Researcher: The target is an alpha/beta hydrolase from Bacteroidota, with this sequence: MSEKIAVLVGGSDLFSGMRGISKGTKHIYKAIHESFDEVVIINYNYFLDFGSSLKKLFNYLSSKSNTTYVILYGYSKGGDVVLQLSRMLQSALNINLLITIDVANGPWSHKIDRTIPHNVKKNINVYQSIPNFPLRSYGMQTVAVSADTIIENIDLTRQNIQGIAVTHSTIENLMVDKVITWIKTNVE

The starting minibinder is: MDDDLDEVLERAEEAADEAGEDSEVEVEIDSDDESIDVEKVRIFSERKGGLSVLILILKPKKRR

Backbone model:
């Protein structure tokens, strides 16, 4: 039985202690954790550069068997984190599912490298492209480096779901049930 | 479940504070503590000027 690992990186909780785990990410964790041998959660202050910590995580994951089943989930800045992590892992680990929700880095959202590396089997990327206030975070489509990677780009710009406008701040909570379904369907 | 994860985070922050800046700490959680749905946590911590990153590697209790 191969090991199953999920990595969950939610949005930063800017004002409630700056160390919280977002409500959507907690909900996802609660729904899926029983399906995995390990669940990695990254809790961070929005403005901290976490290159050293990410390298430690990379080294940890690189020690895993190449048969390990890996799911990465990232929302907002957490999305940029999992994109970086997936690229770091190109020679070490395949990623069975990469779910990215409104990948952003505040005013630097336009500078994010949104290419999906060849070690990713499937990316589901949900986004909306209207910058929020005050950080000006927004998402955009992803593009695969390899034709073998399955990409699903879901553009929710200016959409409403269940009577609620999709914005950078609402998009994770509106997508939680679908993310849970995507993870559970793929981890079978 | 919300309380369970918040409790694990709180324990992780306490362990990271004791270990100091830029630490790697492993905490085993007593399997008899049924209020917590995790048996082991490995923590990578980085702190700078009141800002922090905590990477929590959680091993959920056996499920079946």
């Amino acid at each position: 039985m191969s090991e199953k690992i999920a990595v969950l990186v939610g949005g930063s909780d800017l004002f409630s202690g700056m160390r919280g785990i977002s409500k959507g990410t907690k909900h996802i964790y609660k729904a899926i954790h029983e399906s995995f041998d390990e669940v990695v959660i990254i809790n961070y202050n929005y403005f901290l550069d976490f290159g050293s910590s990410l390298k430690k995580l990379f080294n940890y994951l690189s020690s895993k068997s190449n048969t390990t089943y890996v799911i990465l989930y990232g929302y907002s800045k957490g999305g940029d984190v999992v994109l970086q992590l997936s690229r770091m892992l190109q020679s070490a680990l395949n990623i069975n599912l990469l779910i990215t929700i409104d990948v952003a880095n505040g005013p630097w959202s336009h500078k994010i490298d949104r290419t999906i590396p060849h070690n990713v089997k499937k990316n589901i990327n949900v986004y909306q492209s209207i910058p929020n206030f005050p950080l000006r975070s927004y998402g955009m489509q992803t593009v695969a480096v390899s034709a073998d990677t399955i990409i699903e780009n879901i553009d929710l710009t200016r959409q409403n779901i269940q009577g609620i406008a999709v914005t950078h701040s609402t998009i994770e909570n509106l997508m939680v049930d679908k993310v849970i379904t995507w993870i559970k369907t793929n981890v079978e | 479940m919300d309380d369970d994860l918040d409790e694990v985070l709180e324990r992780a922050e306490e362990a990271a504070d004791e270990a100091g800046e830029d630490s790697e700490v492993e905490v085993e959680i007593d399997s008899d503590d049924e209020s917590i749905d995790v048996e082991k946590v490995r923590i990578f911590s980085e702190r700078k000027g009141g800002l922090s990153v905590l990477i929590l590697i959680l091993k959920p209790k056996k499920r079946r």

Modeller: All structures and binding effects here are computed predictions, not laboratory measurements.

Researcher: What does L to H at position 54, in the binder's third strand, do?

Modeller: It is expected to help, so this mutant becomes the parent. Both residues pair with target N43 through the backbone, but histidine also rests against target M18, which may explain the gain. Elsewhere, binder K62 forms a salt bridge with target D37, while a few packing contacts disappear.

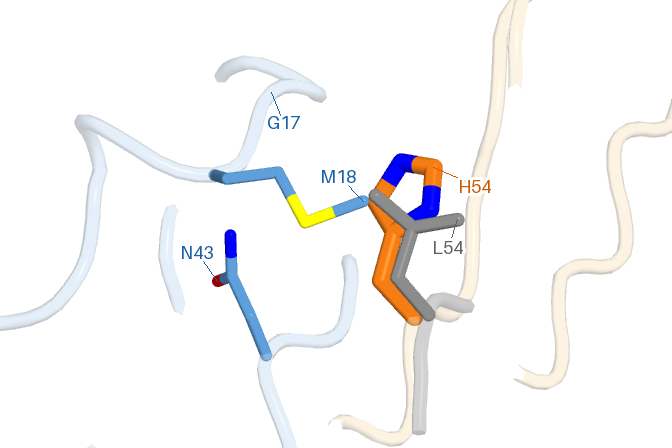
L to H at position 54 near target M18 and N43, with the old side chain gray, the new one orange and target residues blue. In every panel, a dashed line is a polar contact in that particular model; only those that persist from model to model count as bonds in the text.

Researcher: And E to F at position 10, in the binder's helix?

Modeller: Computed binding is about the same, and the parent stays. Glutamate only grazes target R19, and the phenylalanine ring finds no lasting partner.

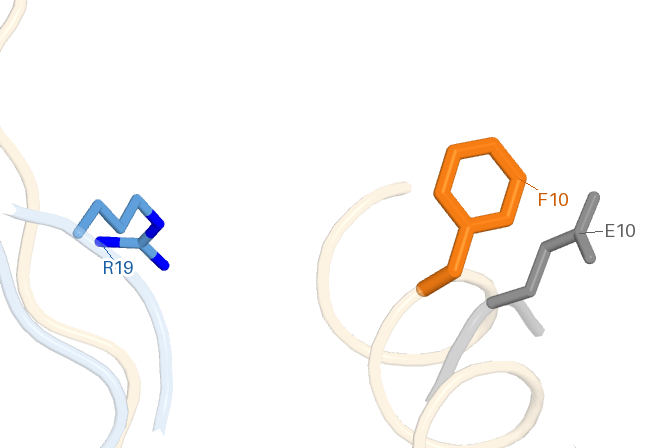
E to F at position 10, with target R19.

Researcher: What about V to I at position 53, in the third strand?

Modeller: Predicted affinity holds level, so valine stays. Both fit against the target's hydrophobic Y44, L48 and F50. The larger isoleucine reaches nothing new and loses contact with target S53.

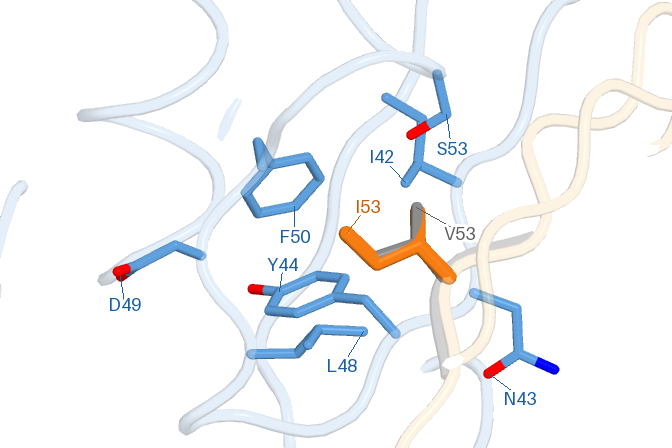
V to I at position 53, with target Y44, L48, F50 and S53.

Researcher: How about K to R at position 62, in the binder's tail?

Modeller: No real difference is expected, and lysine remains. Arginine keeps the charge but only brushes target D37, suggesting that the salt bridge contributes little.

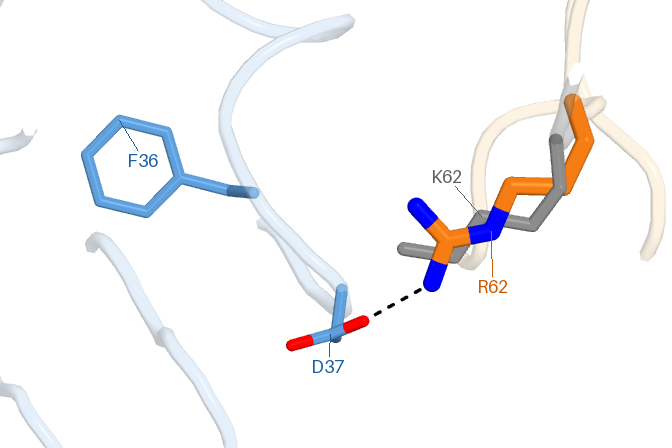
K to R at position 62, with target F36 and D37.

Researcher: What if E to K at position 13, in the helix, accompanies S to W at position 52, in the third strand?

Modeller: This mutant is a better predicted binder and becomes the parent. Tryptophan retains serine's backbone pairing with target N45 and spreads its ring over target G17, N43, Y44 and N45. Binder G50 also gains a backbone hydrogen bond to N45. Lysine only skims target M18, where glutamate packed. The ring's extra coverage is a plausible cause, but the changes come together, so neither can take the credit.

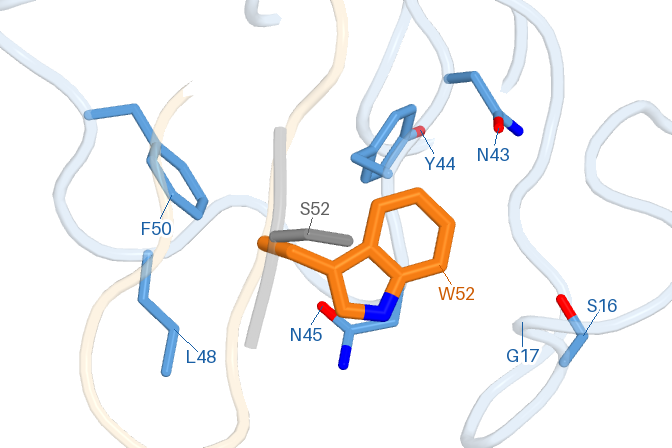
S to W at position 52, with target G17, N43, Y44 and N45.

Researcher: What happens with E to S at position 46, in the second strand?

Modeller: Computed binding goes down, so glutamate stays. It lies against target S52 and hydrogen bonds to both the side chain and backbone of target S53. Serine still bonds to those residues but loses the packing and the backbone bond. The longer, charged carboxylate probably suits the start of this target helix better.

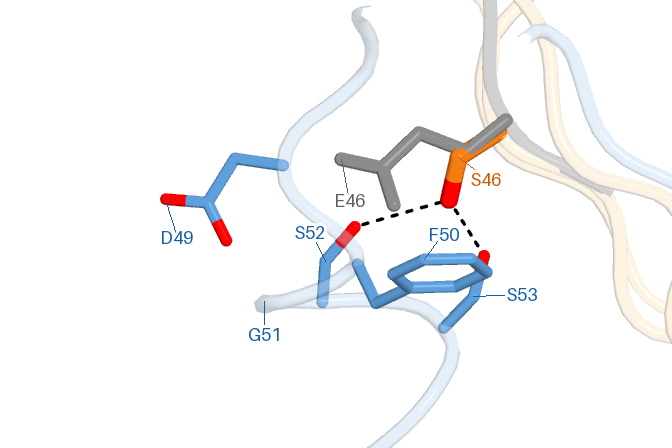
E to S at position 46, with target S52 and S53.

Researcher: Take F to P at position 44, in the second strand, with L to F at position 58, in the third.

Modeller: Predicted affinity falls sharply, and neither is kept. Binder F44 covers target K56, L57 and Y60, whereas proline makes no sustained contact and, lacking a backbone NH, generally suits strands poorly. F58 keeps leucine's contacts with target Y29, V39 and I41. This mutant alone cannot apportion the blame.

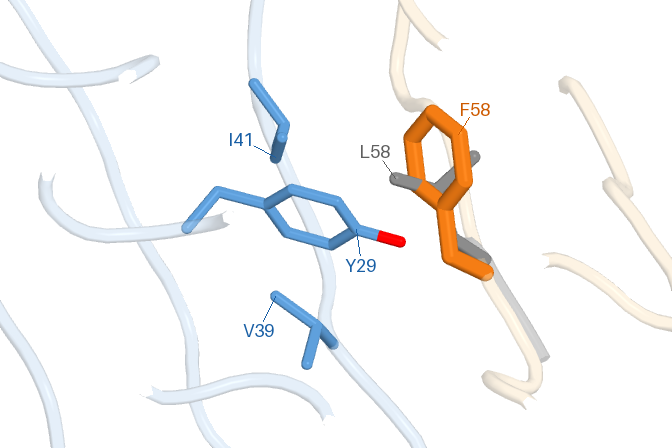
L to F at position 58, with target Y29, V39 and I41.

Researcher: What about E to S at position 46 together with W to S at position 52?

Modeller: That is expected to be a weaker binder, leaving the parent in place. Position 46 again loses its bond to the target S53 backbone. Serine at 52 hydrogen bonds to target N45 but gives up the ring's packing. Since the change at 46 is predicted to hurt by itself, the cost of removing tryptophan is unclear.

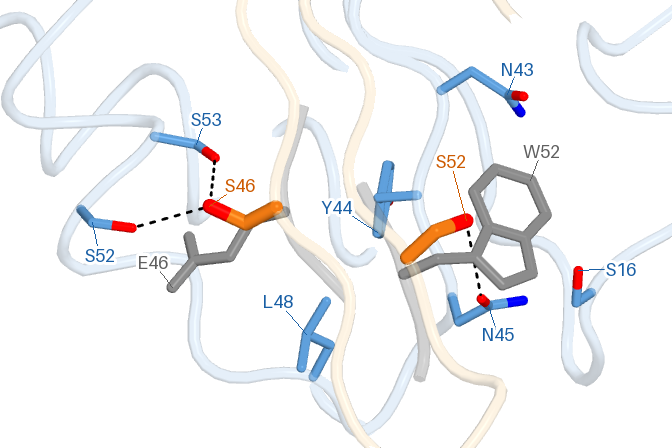
W to S at position 52 and E to S at position 46, with target Y44, N45, S52 and S53.

Researcher: And G to Q at position 50, in the loop before the third strand, plus W to L at position 52?

Modeller: The pair is expected to hurt and is dropped. Both positions still bond to target N45 through the backbone, but leucine does not reproduce the ring's packing, and binder V53 loses target Y44. Reduced coverage could be responsible, as could losing a flexible glycine from the loop.

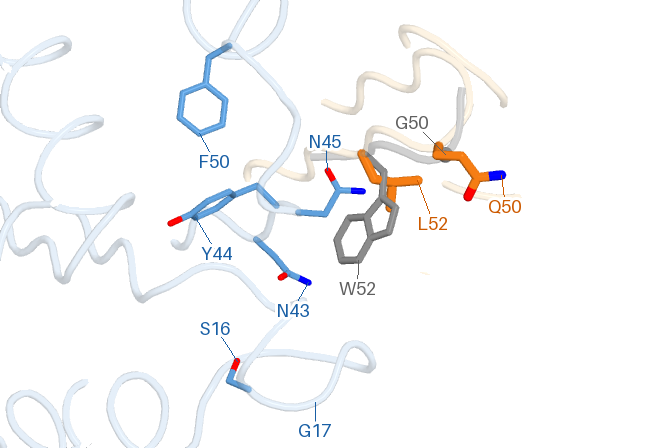
W to L at position 52 and G to Q at position 50, with target G17, N43, Y44 and N45.

Researcher: How does K to Q at position 13 fare with W to S at position 52?

Modeller: Computed binding hardly moves, so the parent stands. The ring's contacts vanish, but glutamine nestles against target M18 and hydrogen bonds to its backbone, while binder H54 and L51 gain packing. These may compensate, so tryptophan appears replaceable in this setting.

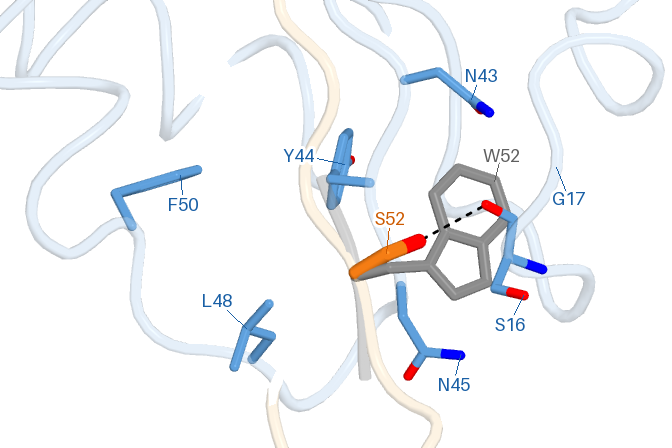
W to S at position 52, with target G17, N43, Y44 and N45.

Researcher: What of S to Q at position 23, in the first strand, with H to Y at position 54?

Modeller: It is a comparable predicted binder, and neither change carries forward. Either residue at 23 scarcely reaches target K56. Tyrosine, like histidine in this parent, simply pairs with target N43 through the backbone, which either side chain allows.

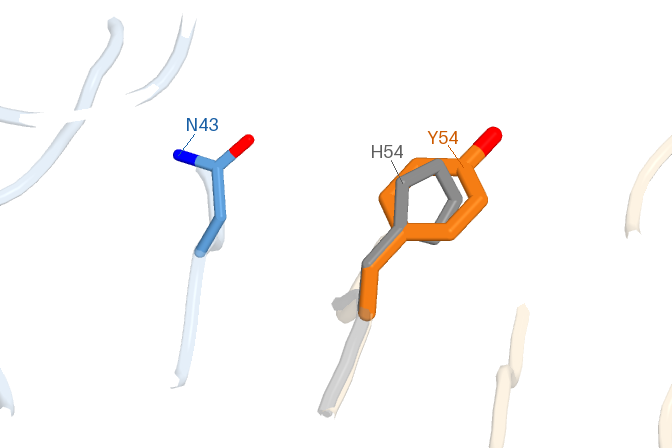
H to Y at position 54, with target N43.

Researcher: And L to Y at position 56, in the third strand?

Modeller: Predicted affinity rises, making this the parent. Leucine offers only backbone pairing with target I41. Tyrosine keeps that and lays its ring against I41, probably burying more hydrophobic surface. Binder W52 also picks up target D13.

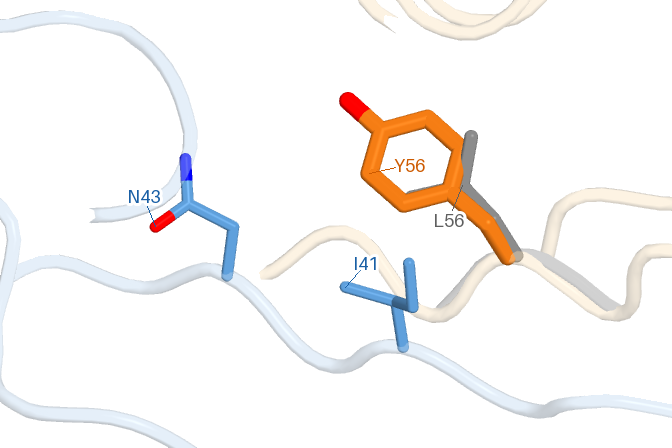
L to Y at position 56, with target I41 and N43.

Researcher: What follows from R to K at position 42, in the second strand, with L to Q at position 58?

Modeller: This is a far poorer predicted binder and is discarded. It has no reliable placement on the target, so its contacts cannot be read. In the parent, R42 only grazes target Y60, while L58 sits against target Y29 and I41. A polar amide at that hydrophobic spot is the likelier culprit, though it is not isolated.

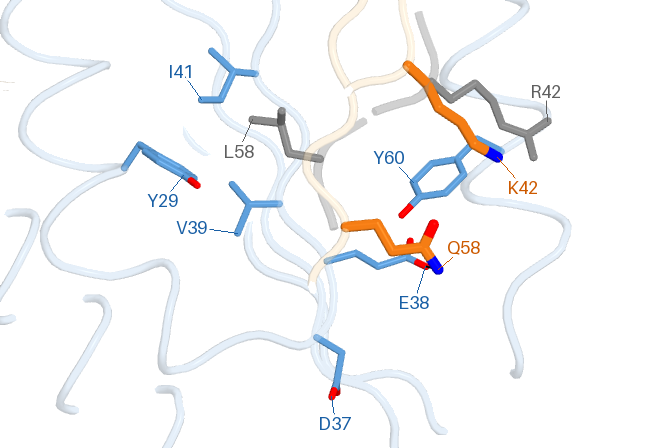
L to Q at position 58 and R to K at position 42, with target Y29, I41 and Y60.

Researcher: How about I to V at position 55, in the third strand?

Modeller: It is expected to be neutral, so isoleucine stays. Both branched side chains touch target I42, S53 and L57, and the missing methyl group seems dispensable.

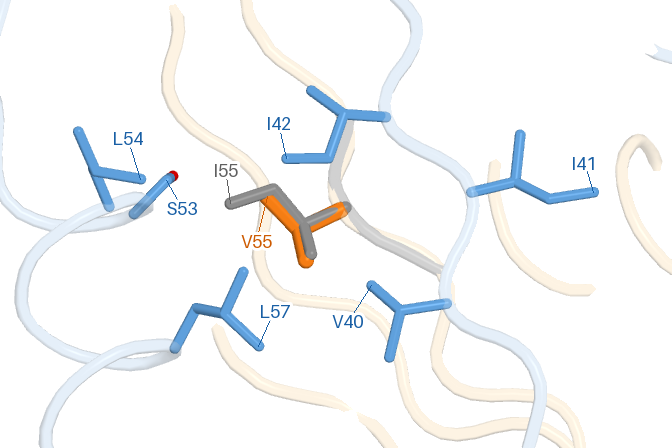
I to V at position 55, with target I42, S53 and L57.

Researcher: And L to F at position 58 by itself?

Modeller: Computed binding goes down steeply, so leucine remains. Phenylalanine still meets target Y29 and I41 and pairs with V39, but binder L5 and Y56 both lose I41. The bulkier ring may crowd its neighbours away. This change could also account for much of the earlier drop alongside P44, leaving proline's share unknown.

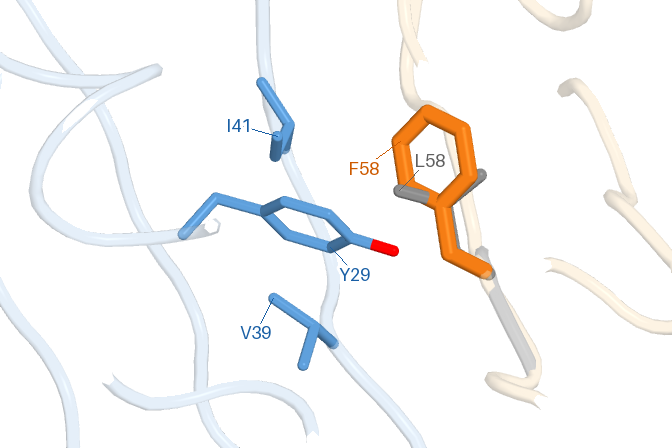
L to F at position 58, with target Y29, V39 and I41.

Researcher: What does S to A at position 45, in the second strand, do?

Modeller: Predicted affinity is essentially unchanged, and serine stays. Both make only glancing contact with target S53, so the hydroxyl seems to add little.

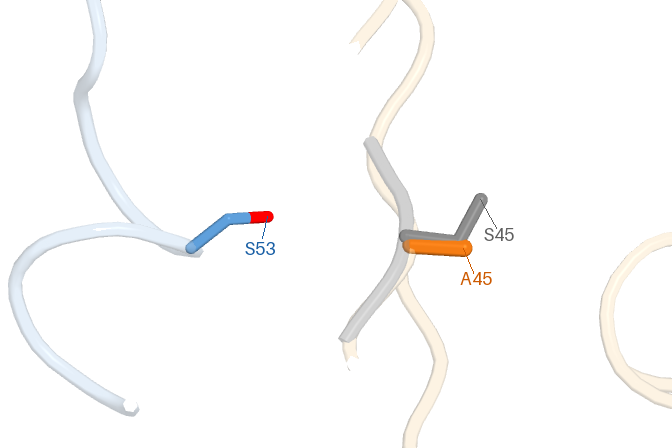
S to A at position 45, with target S53.

Researcher: Which design comes out best overall?

Modeller: The one carrying K13, W52, H54 and Y56. It is expected to be a much stronger binder than the start, with a confidently predicted interface. Its sequence is: MDDDLDEVLERAKEAADEAGEDSEVEVEIDSDDESIDVEKVRIFSERKGGLWVHIYILKPKKRR

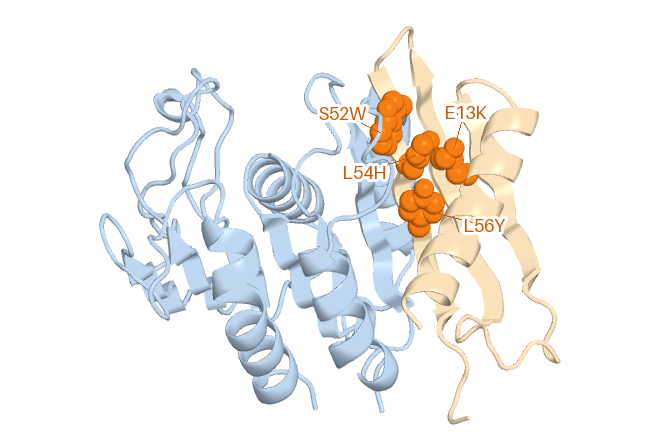
The final complex, with the target pale blue, the binder pale orange and side chains that differ from the start as orange spheres.

Researcher: What does this target want from a binder?

Modeller: The predictions favor a strand whose backbone, at binder positions 52, 54, 56 and 58, pairs with target N45, N43, I41 and V39. Along it, they favor tyrosine at 56 against target I41, and histidine over leucine at 54, where tyrosine also seems tolerated. Tryptophan at 52 gives broad coverage, although serine does about as well alongside Q13. Valine or isoleucine suits the hydrophobic contacts at 53 and 55.

Beside that strand, the predictions favor glutamate at 46 for target S52 and S53. Binder F44 covers target K56, L57 and Y60, though its contribution is not isolated. The changes at peripheral positions 10, 45 and 62 make little predicted difference.

Position 58 looks least forgiving, with leucine favored against target Y29 and I41. The predictions argue against phenylalanine there and against shortening E46 to serine. Less certainly, they also count against glutamine at 58, proline at 44, and Q50 combined with L52.